Reading an antibody interface on sperm flagellar protein 1-like

The antibody Fv in this tutorial covers a mostly helical surface of sperm flagellar protein 1-like, from the obscura group. One stretch offers methionines, a histidine and a pair of aspartates, while another, farther along the chain, adds tyrosines and more nonpolar side chains.

Target: MSRLTKLNDMEHLMLNHWLDTHDIKLDHHTRNQFRDALAIARVFEKIHPEVVDLHSYIPRTSVAMMIENWKIFNIRVLTKLNICISQTDMERLAVGAEGAIESLLYDLMVADYSLMMRFDSDKSFNHFDNVD

Starting antibody: VH: QVQLVQSGAEVKKPGASVKVSCKAFGYTFTDYGMHWVRQAPGQGLEWVGWIVPENALDRYAQKFQGRVTMTRDTSISTAYMELSRLRSDDTAVYYCARFVFTRIGDFLDYWGQGTMVTVSS VL: DIQMTQSPSSVSASVGDRVTIACQASQSIKSYVNWYQQRPGKAPQLLIYKASNLHSGVPSRFSGSGSGTDFTLTINSLQPEDFATYYCQQQYNFEPTFGGGTKLEIK

The predicted pose of the binder on its target:
Amino acid sequence: MSRLTKLNDMEHLMLNHWLDTHDIKLDHHTRNQFRDALAIARVFEKIHPEVVDLHSYIPRTSVAMMIENWKIFNIRVLTKLNICISQTDMERLAVGAEGAIESLLYDLMVADYSLMMRFDSDKSFNHFDNVD
Amino acid sequence: QVQLVQSGAEVKKPGASVKVSCKAFGYTFTDYGMHWVRQAPGQGLEWVGWIVPENALDRYAQKFQGRVTMTRDTSISTAYMELSRLRSDDTAVYYCARFVFTRIGDFLDYWGQGTMVTVSS
Amino acid sequence: DIQMTQSPSSVSASVGDRVTIACQASQSIKSYVNWYQQRPGKAPQLLIYKASNLHSGVPSRFSGSGSGTDFTLTINSLQPEDFATYYCQQQYNFEPTFGGGTKLEIK
């Protein structure tokens, strides 16, 4: 069963805002590139280099080999973010199925917020000087 | 006509907690975000946090992290903000405000009437 | 976080004047700035969103401009009901911050 669910209108609008702030284009050309997990790994590595190791990937052009890159991305990146995608999800991503990449990018957006919270919390754990 | 109606004024002692409610009328509660913004007397606006009523996704300003919790009850179209370990500088009017996402901009279009929270020893 | 520096902190003007209020972000926020008006004792009201878009029902004498770090709100032909406090707000990174406000007073 697919774990990537169709986004509602508000989720699409939140995603479009997040994509714009990170200069991520989601047009016909980039959607085709994003069938290969390496393209997503490159994008997310710029946002969170501590989570992504690009050495694990080789660019792929066939659907079968793109699925192999999605398996690597799932194991190495998504598990760190408490995101799990199924074999069906990886197949949908590799063929460019409608809505699949948007759903994954939305989950990455939510994870980005969680990583920012952990990073900021580390800086502010000694916040007792703000207690009056 | 869209309307946000907040609970009444509260007087609290330092160390207590306060929970402010914001009931939404005239729109589909789960289609929009909800922000909480406060204003100390004679001061400017300060963002406290937001919640997405559809799925309870939330985010808080760093200075309130660990002291604020935002929740909602979608069955009665109501958002809540709870602020704990109150201190005198938490004295402010607390507003809820509806957050609108659009293709050309995001903004706070309707605001509640405000809830005065006074923290005094 | 992204700081919004608003100037001036107050301005005195007469009905019919043209008033310009400035807002500067501590980093580029593209055009993700909103402007709010707050009359005494009232909740804020949206005027301008995404730097230059006029919210429904807002008089055309209000306009906004800017991108990157520098933004302005302009009121052409000031009216008596425009005496209020004005706030800019960044909406760039889902952790919005407000400027300190500009109080517009009758001269």

All structures and binding effects here are computed, and none has been tested by experiment. H: and L: mark the antibody's heavy and light chains, each numbered sequentially, and target residues have no prefix. Each round makes replacements in the parent, the best design so far.

Round 1. What does H:D106P do in CDR-H3?

Prediction: It is expected to hurt badly. H:Asp106 hydrogen-bonds to target His17, which a proline side chain cannot do. The variant has no reliable modeled placement, so blaming that bond is only an inference. The starting design remains the parent.

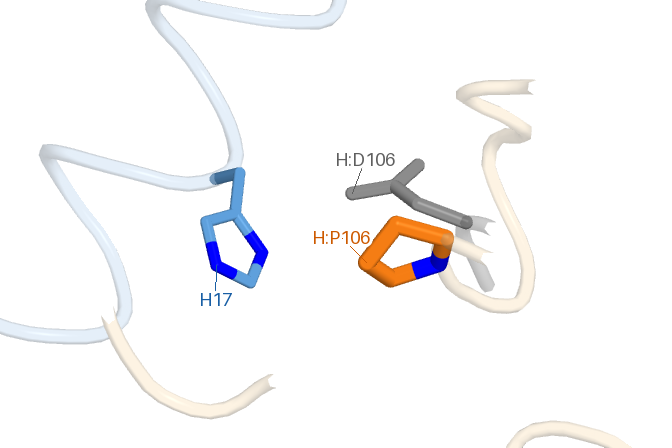
H:D106P beside target His17, with the old side chain gray, the new one orange and the target blue. Each close-up shows one of several predicted models, with close polar atoms joined by dashes; a bond that most other predictions lack is treated as absent in the text.

Round 2. How does a charge reversal in CDR-L3, L:E95R, fare?

Prediction: It scores above the parent and is carried forward. The glutamate only grazes Met116, and the arginine only grazes Met117. Elsewhere, L:Tyr32 gains packing against Thr21, while H:Arg59 loses a hydrogen bond to the Tyr113 backbone. A positive charge may suit nearby Asp120 better, although no salt bridge appears at this stage.

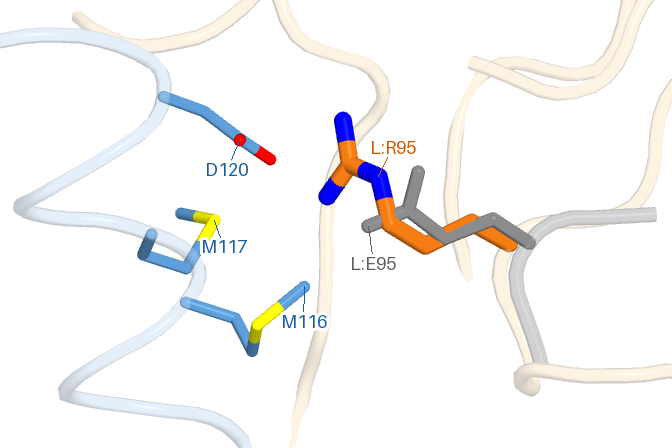
L:E95R with target Met116, Met117 and Asp120.

Round 3. Does L:K30R, which keeps a positive charge in CDR-L1, make a difference?

Prediction: Modeled affinity is lower, and lysine stays. Both side chains form salt bridges with Asp20 and Asp23 and hydrogen-bond to the Asp20 backbone, so the contacts do not explain the drop.

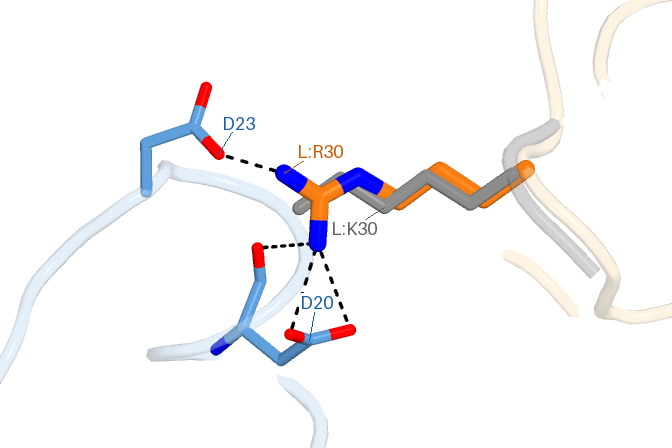
L:K30R with target Asp20 and Asp23.

Round 4. What follows from H:R59L/L:K30N, in CDR-H2 and CDR-L1?

Prediction: The pair scores far below the parent. H:Arg59 rests against Tyr113, whereas leucine only brushes Tyr113 and Met117. The short, neutral L:Asn30 loses both salt bridges and the backbone bond. New contacts, H:Trp50 against Met14 and a hydrogen bond from H:Gln62 to the Asp120 backbone, apparently fail to compensate. Either replacement could be responsible, and neither is kept.

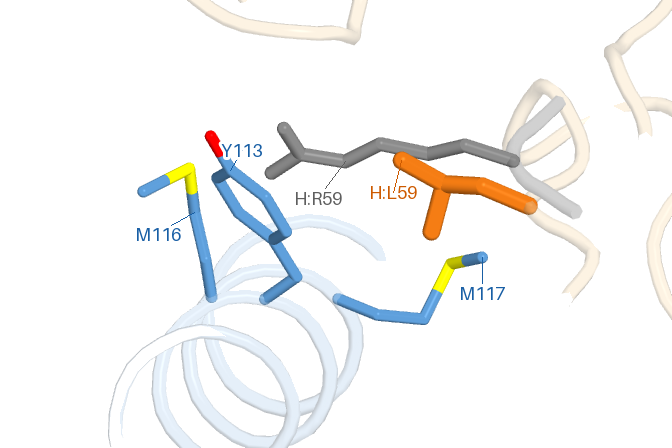
H:R59L with target Tyr113, Met116 and Met117.

Round 5. What about two light-chain replacements, L:Y32Q/L:R95H?

Prediction: Expected affinity falls sharply, so the parent stands. In CDR-L1, L:Tyr32 lies against His17 and Thr21 and hydrogen-bonds to Asp20, while L:Arg95 hardly meets the target. Losing the aromatic ring is a plausible cause, but the variant cannot be placed with confidence and the two effects are not separated.

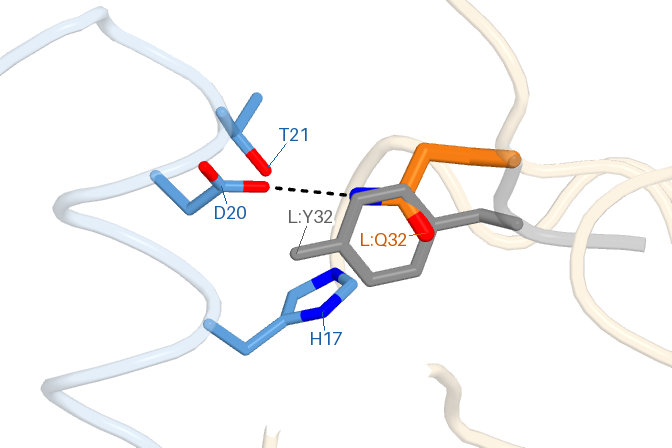
L:Y32Q with target His17, Asp20 and Thr21.

Round 6. How does an aromatic ring in CDR-H3, H:D106Y, compare?

Prediction: It scores below the parent and is dropped. Tyrosine packs against His17 where aspartate makes a hydrogen bond, and L:Tyr32 loses its contact with Thr21. Packing alone seems a poor exchange for the polar bond in this setting.

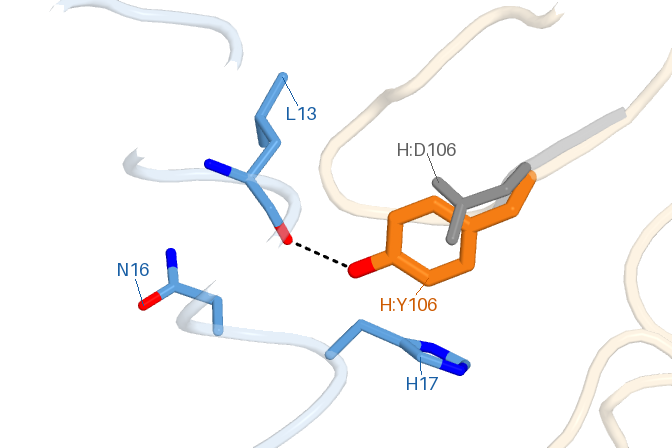
H:D106Y with target Leu13, Asn16 and His17.

Round 7. What does L:V33L do in CDR-L1?

Prediction: Computed affinity is about the same, and valine stays. Although the position is next to L:Tyr32, neither valine nor leucine keeps any consistent contact with the target, which probably explains the indifference.

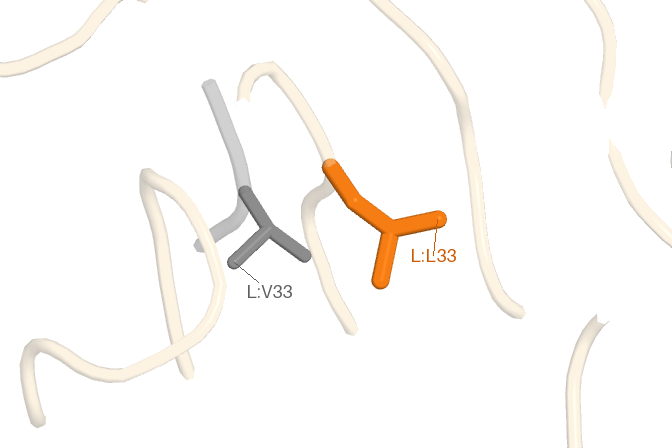
L:V33L, with no target residue close enough to draw.

Round 8. How does H:D106P behave now that the parent carries L:Arg95?

Prediction: It is expected to hurt, though by a smaller margin than in round 1, and is set aside. This time proline is modeled against His17. As with tyrosine, the hydrogen bond disappears along with the contact between L:Tyr32 and Thr21, suggesting a shared cause.

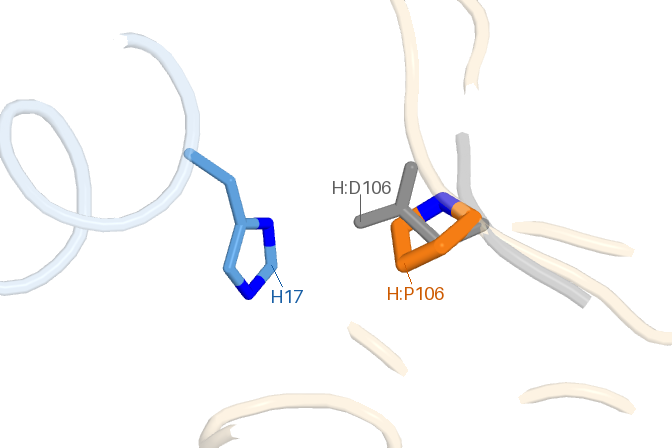
H:D106P with target His17.

Round 9. And what of a small polar side chain there, H:D106S?

Prediction: The variant scores below the parent, which keeps its aspartate. Serine can form hydrogen bonds, but here it scarcely reaches His17. H:Phe101 gains packing with His17 and L:Phe94 with Met109, while H:Val52 loses Met10 and L:Tyr32 loses Thr21. The added nonpolar contacts do not appear to cover these losses.

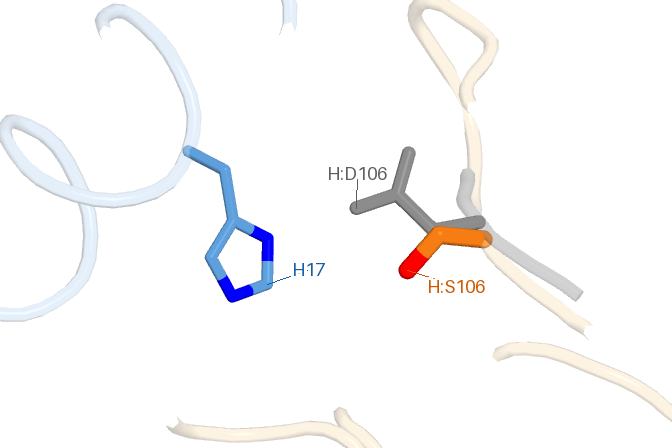
H:D106S with target His17.

Round 10. What is the effect of H:E54S in CDR-H2?

Prediction: It is expected to help, and this variant becomes the parent. Glutamate and serine both just skim Asn8 and Met10, so the contacts offer no clear reason. Perhaps a small neutral residue is easier to accommodate at this edge than a long charged one.

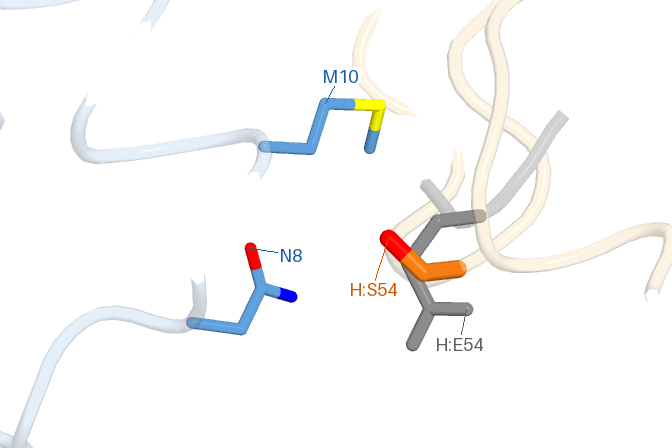
H:E54S with target Asn8 and Met10.

Round 11. Where does H:T30D/L:Y92P, in CDR-H1 and CDR-L3, land?

Prediction: It scores far below the parent and is discarded, with no dependable model of the complex. H:Thr30 has only a glancing contact with Met10. L:Tyr92 does much more, bonding through its backbone to His17, packing against Thr21 and hydrogen-bonding to the Thr21 backbone. Proline removes the aromatic ring and constrains the loop, which could disrupt all of this, though the aspartate may also contribute.

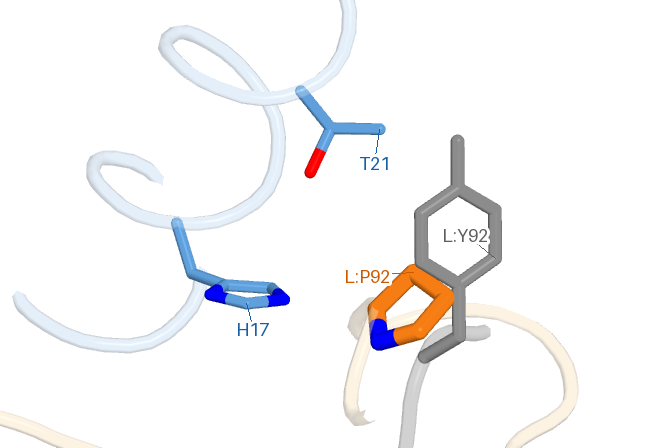
L:Y92P with target His17 and Thr21.

Round 12. What happens when H:D31M/H:R103L makes two charged positions nonpolar?

Prediction: Estimated affinity is lower, and the parent is unchanged. In CDR-H1, methionine grazes Met10 just as aspartate does. In CDR-H3, leucine settles against Leu13, which arginine only brushes. The contacts do not account for the loss, but they show that extra packing need not raise predicted affinity.

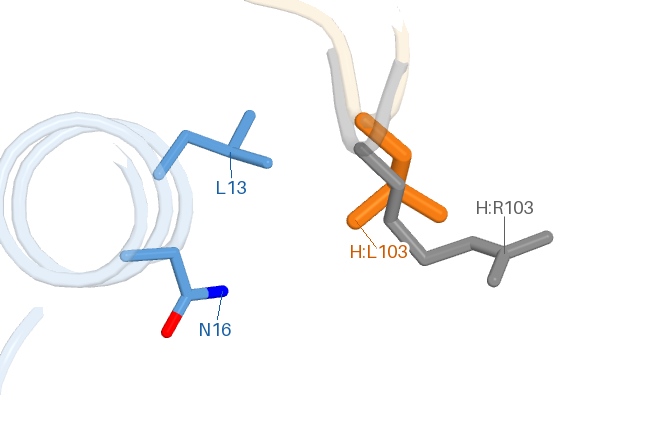
H:R103L with target Leu13 and Asn16.

Round 13. How does the pairing H:D106P/L:Y92H fare?

Prediction: It is expected to hurt greatly and is not kept. Proline again trades the His17 hydrogen bond for packing. L:His92 retains the backbone bond to His17 and the packing against Thr21, but loses tyrosine's bond to the Thr21 backbone. H:Arg59 gains a bond to the Val110 backbone. Giving up two polar contacts along one helix may be costly, though each replacement's share is unknown.

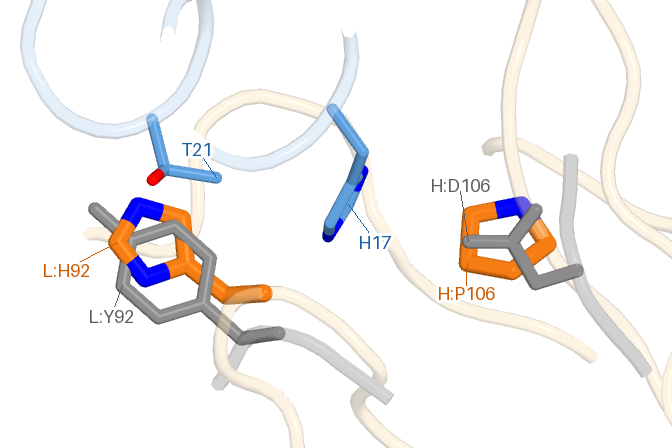
H:D106P/L:Y92H with target His17 and Thr21.

Round 14. What does H:F99W/H:D106P do within CDR-H3?

Prediction: The pair scores above the parent and is carried forward. H:Phe99 has no stable target contact, whereas the larger tryptophan reaches Met10 and Met14, whose flexible sulfur-containing side chains suit aromatic rings. Proline packs against His17 in place of the hydrogen bond, joined by H:Phe101. H:Ser54 gains a hydrogen bond to Asn8 and H:Asn55 to target Tyr106, while L:Tyr32 loses Thr21. Since proline alone scores below earlier parents, tryptophan plausibly outweighs its cost or cooperates with it, but no variant isolates H:F99W.

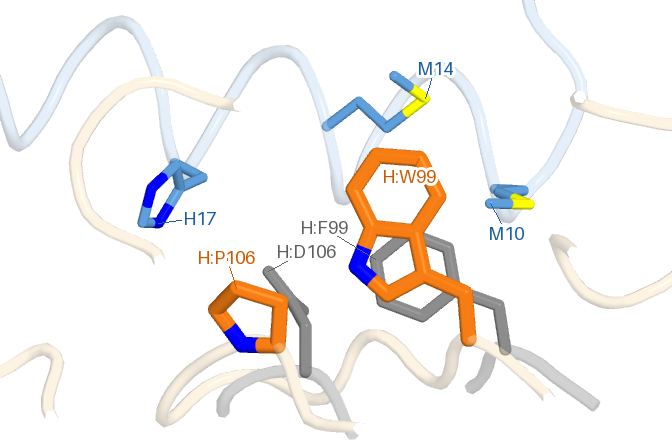
H:F99W/H:D106P with target Met10, Met14 and His17.

The best design overall carries H:E54S/H:F99W/H:D106P/L:E95R: VH: QVQLVQSGAEVKKPGASVKVSCKAFGYTFTDYGMHWVRQAPGQGLEWVGWIVPSNALDRYAQKFQGRVTMTRDTSISTAYMELSRLRSDDTAVYYCARWVFTRIGPFLDYWGQGTMVTVSS VL: DIQMTQSPSSVSASVGDRVTIACQASQSIKSYVNWYQQRPGKAPQLLIYKASNLHSGVPSRFSGSGSGTDFTLTINSLQPEDFATYYCQQQYNFRPTFGGGTKLEIK

Its predicted affinity is far higher than the starting antibody's, and its interface is modeled with confidence. In this model, L:Arg95 forms a salt bridge with Asp120.

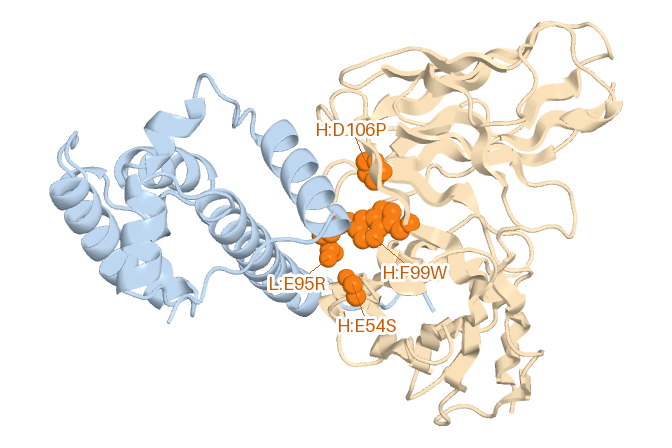
The whole final complex, with the target pale blue, the binder pale orange and side chains that differ from the start as orange spheres.

What does this target want from a binder? The predictions favor aromatic and nonpolar cover over Met10, Leu13, Met14 and His17, supplied by H:Trp99, H:Phe101, H:Val52 and L:Phe94. They favor tyrosines at L:32 and L:92, combining packing with hydrogen bonds around His17, Asp20 and Thr21, and lysine over arginine at L:30, facing Asp20 and Asp23. On the other stretch, H:Leu57 and H:Arg59 cover Val110 and Tyr113, and arginine is preferred to glutamate at L:95, near Asp120. Serine is likewise preferred to glutamate at H:54.

The predictions argue against combinations that remove the light-chain lysine or either tyrosine, and against replacing H:Asp106 on its own. That position favors a hydrogen-bond partner for His17, and proline comes out ahead there only in the company of H:Trp99.